Designing a helical minibinder against a DUF5615 domain

A patch that mixes nonpolar and charged side chains poses two chemical problems at once. The binder must cover the nonpolar groups, yet any charge it shields from water needs a new partner. The site considered here is such a patch, on a DUF5615 domain-containing protein from a Chloroflexota bacterium. All structures and effects described below came from computation and the scoring of modelled interfaces, with none measured by experiment.

Target sequence: MPLALLCDEHIDYDIIVGLVGQGIDAVSAQQIGLAATDDALILAEARRLGRVIYTGDDDYLLLNSSGILHPGIFYHHPLKYSIGQAIDAVATACQVLSAEEMANRVEFL

Starting binder, 71 residues: DNLFFRITRHILRELSGMSSAQAEKELRFVNRVFERYRAFLEEKGDTRQLAELFRQYADFMRRFGEFRRRQ

Here is the predicted structure of the unmutated complex.
């Protein structure tokens, strides 16, 4: 089964719509009541929900480096991709990576 | 470049800093990603990307094996 995502609040909503349109189970932090929540708490909730974090925020990279356990992070530098390119890259990653393998791993898209 | 190339390139760059156990864990990860990516591309009928994936995997296995022999 494709990976499920928790997208940070700064991910363009059109990317989320496109991912859902391709059959990816993607939600934003806002949609599940985590707006304005500490990044560490968002990671803990993502882990509980079994959702990989999709973000362009370097703070998640710092949390990973600190040794905090997490369900996996897809990091995508802002402005690297157009919306369509981001949808394609992220959807492919969701199809070809497993939840077990993503645990505590960062993949740069 | 694609996701598989980026994953394998990163692992090869970090090999010298990995314990033997970590390197084996990364090899298993690469093998599983290869299997899933191959199936994904086969389902799409993307023969060009599939050929590229096989070339990338062969290159990874050769370079990984060369590193391991020097250990």
């Amino acid at each position: 089964m494709p990976l499920a995502l928790l997208c940070d609040e700064h991910i363009d909503y059109d990317i989320i719509v496109g991912l859902v349109g391709q059959g990816i189970d993607a939600v934003s932090a806002q949609q599940i009541g985590l707006a304005a929540t500490d990044d560490a708490l968002i990671l803990a909730e993502a882990r509980r929900l079994g959702r990989v974090i999709y973000t362009g925020d370097d703070d998640y990279l710092l949390l990973n480096s600190s040794g905090i356990l997490h369900p996996g992070i897809f990091y995508h530098h802002p402005l690297k991709y157009s919306i369509g390119q981001a949808i394609d890259a992220v959807a492919t990653a969701c199809q070809v990576l497993s939840a077990e393998e993503m645990a505590n791993r960062v993949e740069f898209l | 470049d694609n996701l598989f190339f980026r994953i394998t390139r990163h692992i090869l760059r970090e090999l010298s800093g990995m314990s033997s156990a970590q390197a084996e864990k990364e090899l298993r990860f690469v093998n599983r990603v290869f299997e899933r990516y191959r199936a994904f591309l086969e389902e799409k009928g993307d023969t060009r990307q599939l050929a590229e994936l096989f070339r990338q995997y062969a290159d990874f296995m050769r370079r990984f094996g060369e590193f391991r022999r020097r250990q």

On the target, a helix presented T92, A93, Q95 and V96, followed by L97 in a loop. Nearby lay the charges of E101, in a helix, and R105 and E107, in a strand. The binder approached with the first two of its three helices. Each design was made from the current lead, initially the starting binder, and compared with it.

1. The first mutation was E to F at position 26, in binder helix 2, where the glutamate formed a salt bridge with target R105. Predicted binding was greatly reduced, and the model could not place the binder reliably. A phenyl ring can lie against arginine but cannot balance its charge, so the lost ion pair was the likely cause.

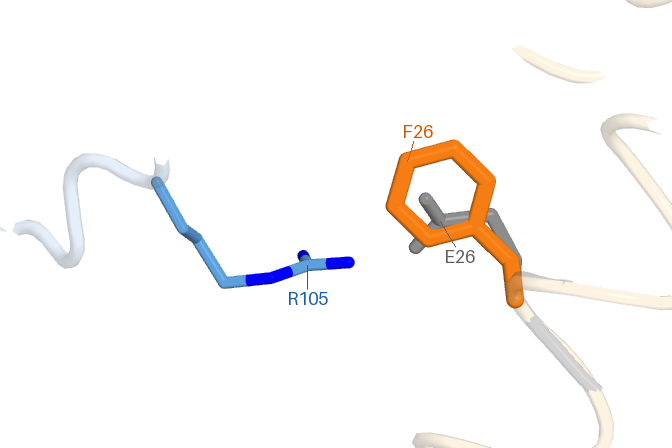
E26F beside target R105, overlaid on the earlier pose, with the old side chain gray, the new one orange and target residues blue. Dashes in these pictures mark polar contacts in a single prediction; the text counts only contacts that most of the models share.

2. This design combined L to M at position 3, F to Y at 29, R to V at 36 and F to Y at 40. Binder L3 had rested on target A93 and L97, F29 on L97, E101 and R105, and F40 on Q95 and V96. R36 had lain against V96 and hydrogen-bonded to its backbone. Computed binding went far down, with no dependable binding mode. A valine side chain cannot donate that hydrogen bond, but the four effects could not be separated.

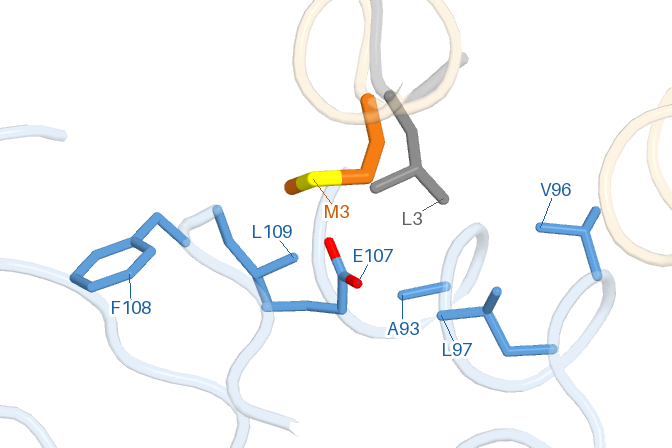
L3M overlaid on the earlier pose, near target A93, V96 and L97.

3. Next came I to H at position 7, V to S at 33, R to S at 36 and Y to L at 37. The original residues contacted target E107, L97, V96, and both T92 and V96, respectively. The design was far inferior by the score, and its placement was uncertain. Three side chains had shrunk around target V96 and L97, which may have left that nonpolar patch poorly covered.

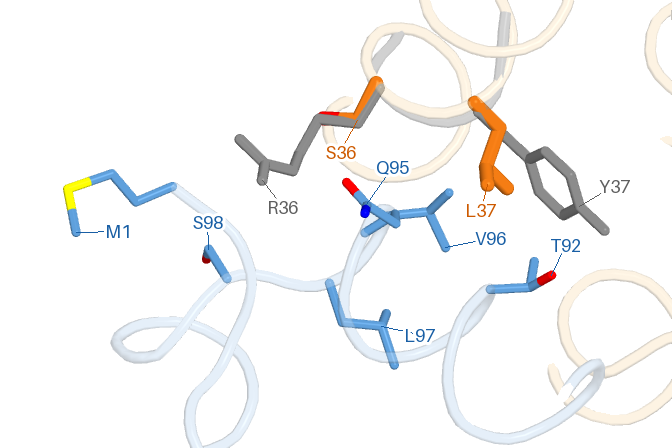
R36S and Y37L overlaid on the earlier pose, with target T92, V96 and L97.

4. The mutations were R to F at position 6, I to V at 7, K to R at 25 and F to H at 34. Binder R6 sat near the like charge of target K80 and I7 touched E107, while the other two had no consistent target contact. Predicted affinity decreased sharply, and no trustworthy complex emerged. Any relief of charge repulsion was apparently outweighed, perhaps because histidine at 34 disturbed the binder's own packing.

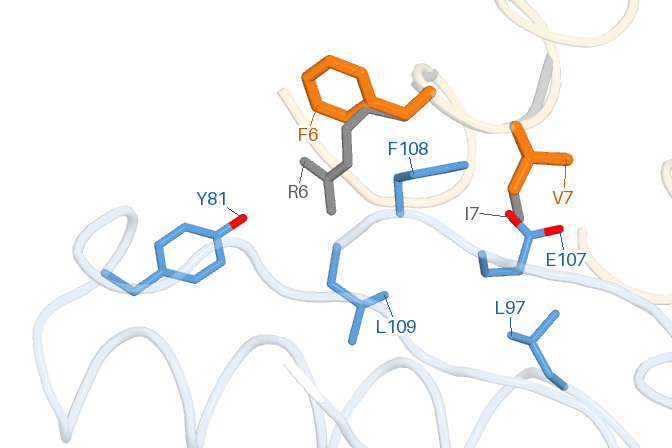
R6F and I7V overlaid on the earlier pose, near target Y81, E107 and L109.

5. F to Y at position 29 was made alone, at the helix 2 ring that lay against target L97, E101 and R105. Predicted binding was greatly improved, and this became the current lead. Tyrosine kept all three contacts, reached E107 and hydrogen-bonded to it. The hydroxyl probably gave that carboxylate a partner at no cost in packing. The loss in design 2 therefore seemed to involve its other mutations.

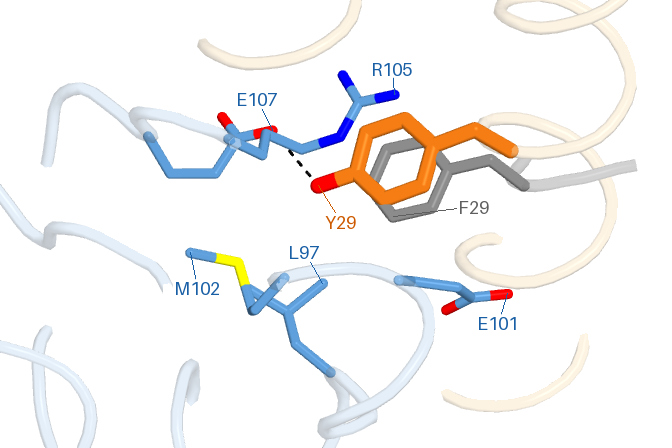
F29Y among target L97, E101, R105 and E107.

6. This design carried F to Y at position 5, H to N at 10, S to G at 16 and Y to F at 29. In the current lead, binder H10 rested on target F108 and Y29 bonded to E107, whereas F5 and S16 had no regular target partner. Computed binding went down steeply. N10 no longer reached F108, and F29 lost E107. Undoing the previous gain probably contributed, though the lost F108 contact and a helix-weakening glycine may also have mattered.

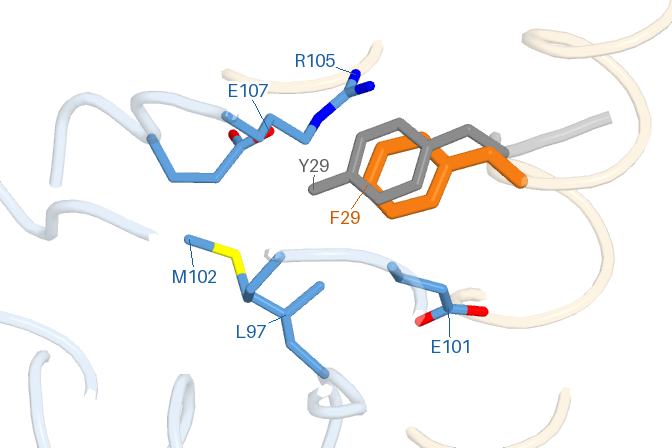
Y29F with target L97, E101, R105 and E107.

7. R to P at position 32 replaced a helix 2 arginine that formed a salt bridge with target E101. Predicted affinity decreased. The proline only grazed E101. It has no charge to offer and lacks the backbone NH that a helix uses, so both effects plausibly counted.

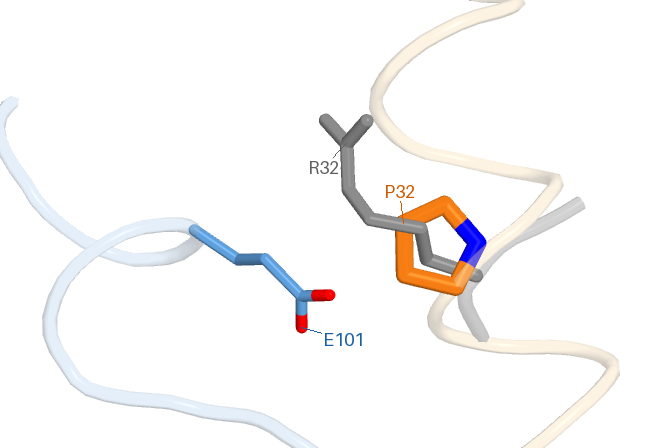
R32P opposite target E101.

8. The same partner of target E101 was then mutated differently, R to Y at position 32. The result was much inferior by the score, with no well-defined complex. Tyrosine suits a helix better than proline does, so the missing positive charge looked like the shared problem. Its bulk may have added a further penalty.

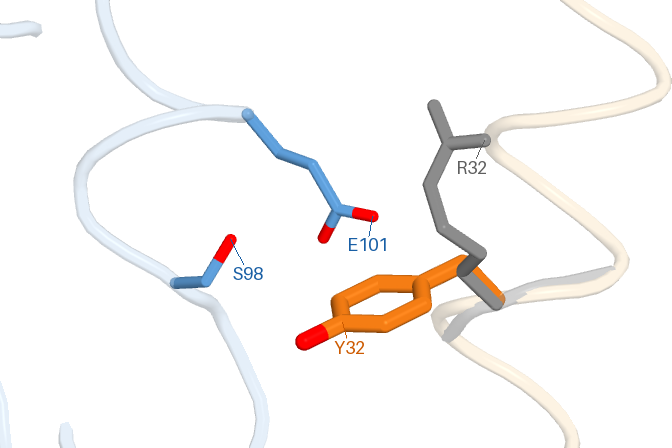
R32Y overlaid on the earlier pose, near target S98 and E101.

9. E to Q at position 26 exchanged the salt-bridge partner of target R105 for an amide of similar shape. Predicted binding was reduced. Glutamine still hydrogen-bonded to R105, which may explain why the loss was milder than with phenylalanine. Because the shape hardly changed, the comparison suggested that the negative charge itself was valuable.

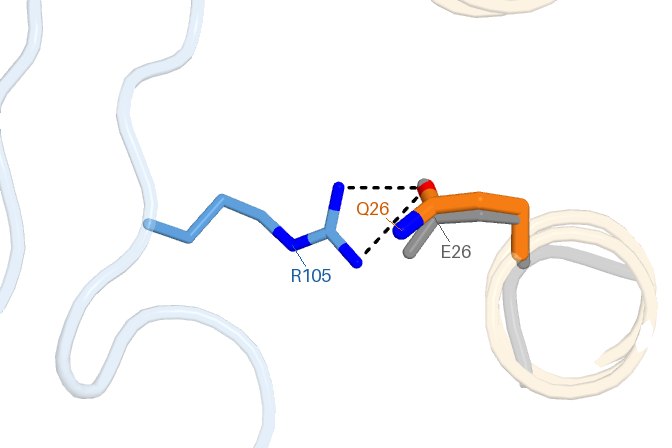
E26Q facing target R105.

10. R to Y at position 36 altered a helix 2 residue with three roles in the current lead: lying against target V96, hydrogen-bonding to its backbone and forming a salt bridge with E101. Computed binding went down heavily, and the binder found no reliable position. A rigid, neutral ring probably could not reproduce what the flexible, charged arginine did.

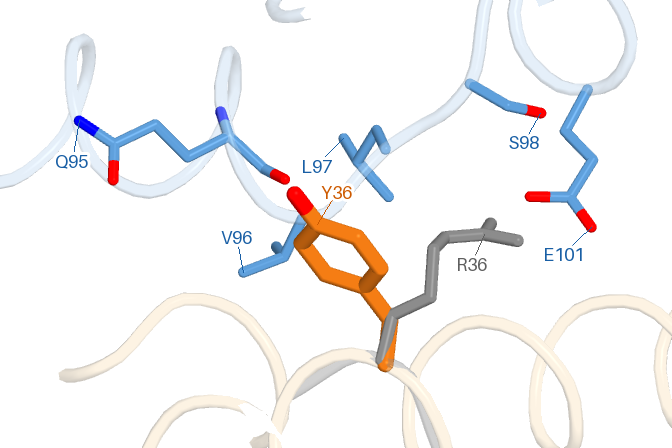
R36Y overlaid on the earlier pose, with target V96, L97 and E101.

11. R to Q at position 36 put a flexible amide at that same contact with target V96 and E101. Predicted affinity decreased greatly. Glutamine preserved both the packing and the backbone hydrogen bond, but the salt bridge was gone. This pointed to a need for arginine's charge or reach, beyond hydrogen bonding alone.

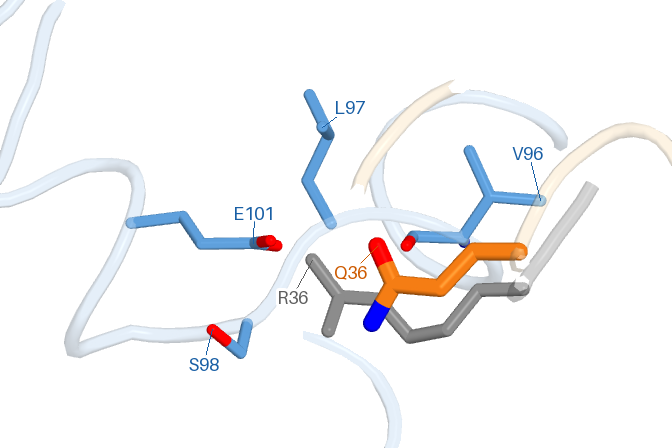
R36Q near target V96 and E101.

12. Four mutations came together: L to R at position 3, I to T at 7, E to P at 26 and F to Y at 40. The old residues met target A93, E107, R105, and both Q95 and V96, respectively. By the score the design was far inferior, and its docking was unresolved. Losing the R105 salt bridge fitted earlier results, although a charge at a nonpolar contact and a proline in helix 2 were also suspects.

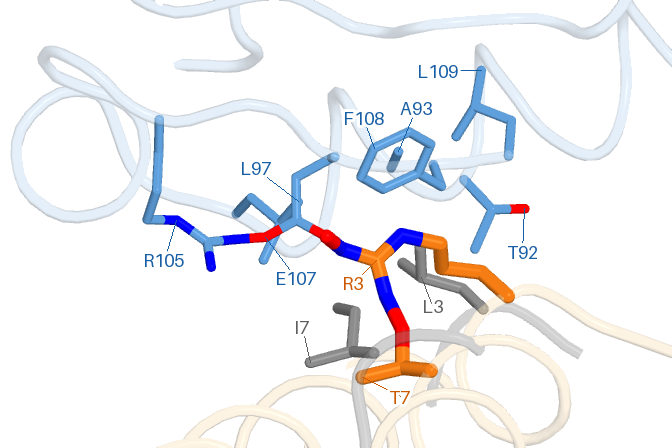
L3R and I7T near target A93, L97 and E107.

13. This design made L to Q at position 3, R to I at 32, R to A at 36 and Y to F at 37. Binder L3 had touched target A93, both arginines had paired with E101, and R36 and Y37 had covered V96, with Y37 also on T92. Predicted binding was severely reduced, leaving no credible arrangement of the chains. Removing both partners of E101 was a plausible cause, though it was not isolated.

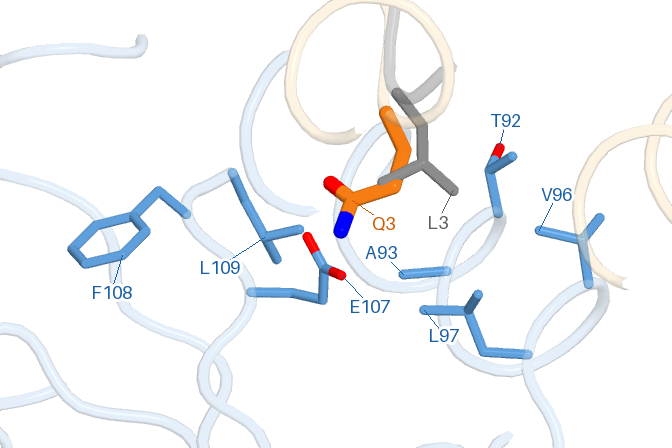
L3Q overlaid on the earlier pose, near target T92, A93 and V96.

14. I to N at position 7 changed the helix 1 residue lying against target E107. Computed binding went far down. Yet asparagine kept the contact and added a hydrogen bond to E107, while binder L3 gained target V96 and Y29 lost L97. These contacts did not readily explain the drop. Possibly the new bond failed to repay the cost of taking an amide out of water, or asparagine weakened the helix.

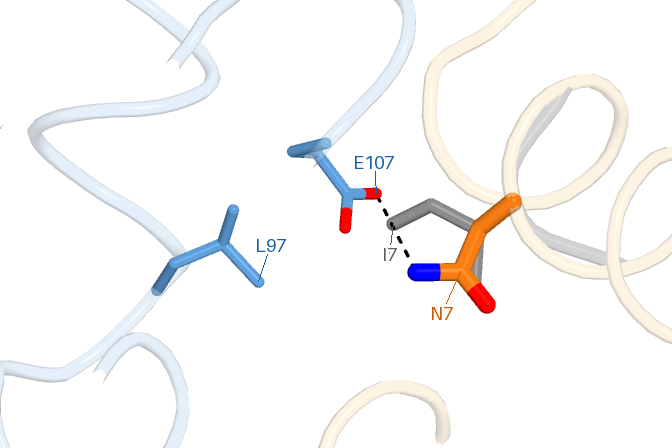
I7N beside target L97 and E107.

15. Y to S at position 29 kept a hydroxyl but removed the ring that spanned target L97, E101, R105 and E107. Predicted affinity decreased drastically, and the complex could not be modelled with confidence. Serine was presumably too short either to fill the space or to deliver its hydroxyl to E107.

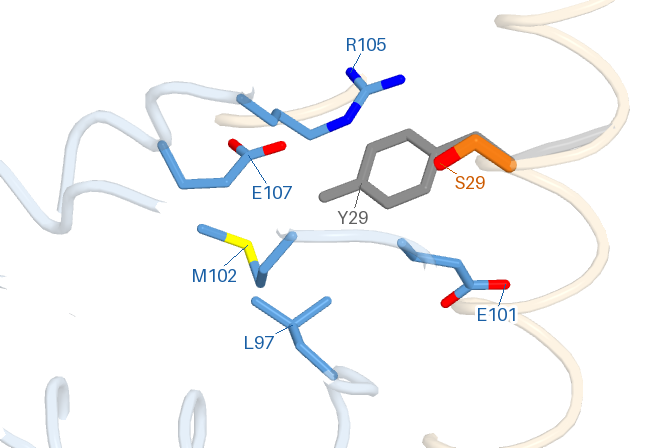
Y29S overlaid on the earlier pose, with target L97, E101, R105 and E107.

16. The mutations were I to V at position 7, S to P at 20, K to R at 25 and A to P at 58, the last in helix 3. Only I7 had a lasting target contact, with E107. The design was superior by the score and became the current lead with all four mutations. Valine kept that contact, binder L3 gained target V96, R6 was no longer close to K80, and Y29 lost L97. Reduced charge repulsion may have helped, but no single mutation could be credited. The shifts at L3 and Y29 had also appeared in design 14, so they alone explained little.

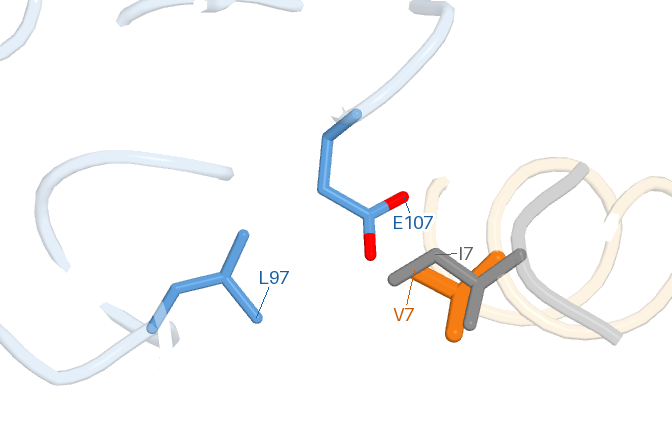
I7V beside target L97 and E107.

17. K to N at position 44 changed a helix 2 residue with no persistent target contact. Predicted binding was strongly reduced. Asparagine made no such contact either, but the binder shifted: Y29 left target E101, V33 left L97, and R36 lost its hydrogen bond to the V96 backbone. The effect seemed indirect, perhaps arising from asparagine's poorer fit to a helix.

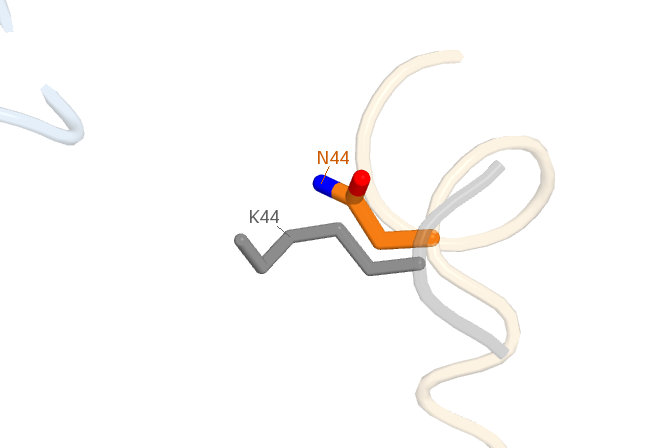
K44N, with no target residue close enough to be drawn.

18. R to I at position 36 replaced the arginine that, in this lead, lay on target V96 and bonded to its backbone. Computed binding went down markedly, with no settled position for the binder. Isoleucine offers nonpolar surface but no side-chain hydrogen bond or charge, so covering V96 was probably only part of what this position required.

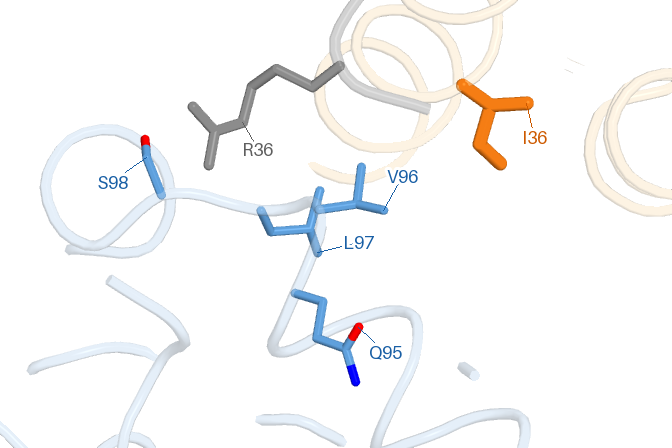
R36I overlaid on the earlier pose, with target Q95, V96 and L97.

19. R to Q at position 36 was repeated in the current lead, again at the contact with target V96 and its backbone. Predicted affinity decreased greatly. The binder moved, and glutamine made only marginal contact with V96 and E101. Since R36 had no steady salt bridge in this lead, that bond alone could not explain the preference for arginine. Its length and broader charge attraction probably mattered too.

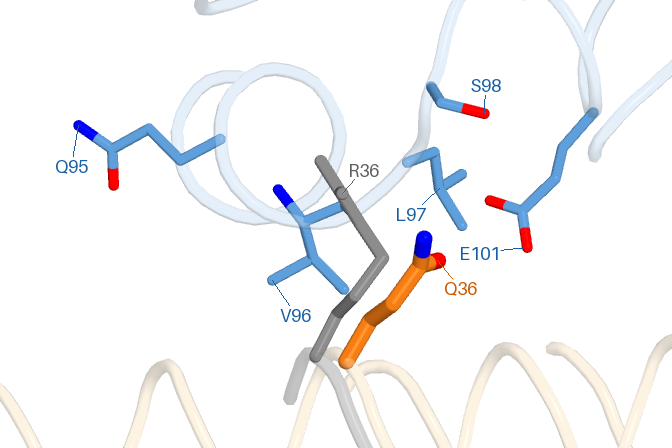
R36Q with target V96, L97 and E101.

The best overall was design 16, which was far superior to the start by the score and had a confidently predicted interface. It carried F29Y together with I7V, S20P, K25R and A58P.

Final binder: DNLFFRVTRHILRELSGMSPAQAERELRYVNRVFERYRAFLEEKGDTRQLAELFRQYPDFMRRFGEFRRRQ

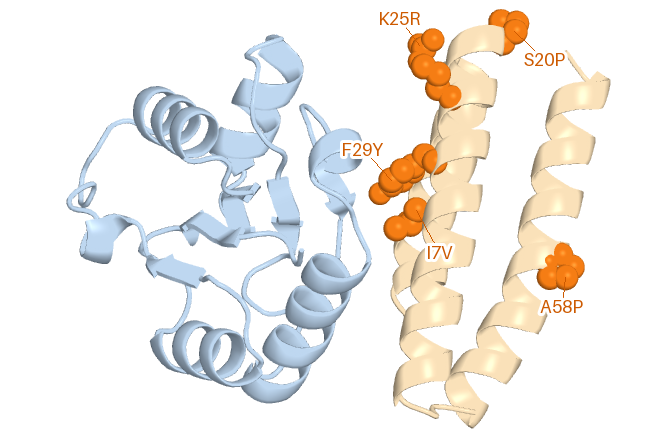
The final complex, with the target pale blue, the binder pale orange and side chains that differ from the start as orange spheres.

Against this target, the predictions favor an interface carried mainly by binder helix 2. Position 26 needs a negative charge opposite target R105, and position 32 a positive one opposite E101. Position 29 does best with tyrosine, whose ring lies across E101 and R105 while its hydroxyl bonds to E107. Position 36 calls for arginine, covering V96 and bonding to its backbone.

Binder L3, V33, Y37 and F40 cover the target stretch from T92 to L97, and H10 rests on F108, although none of these was mutated alone. Position 7 appears to suit a branched nonpolar residue, valine or isoleucine, despite facing E107.

The predictions argue against neutralizing the salt bridges, replacing R36, shrinking Y29 or placing asparagine at position 7 merely to gain a hydrogen bond. They also advise care with residues such as binder K44, which do not touch the target but may help keep the interface in place.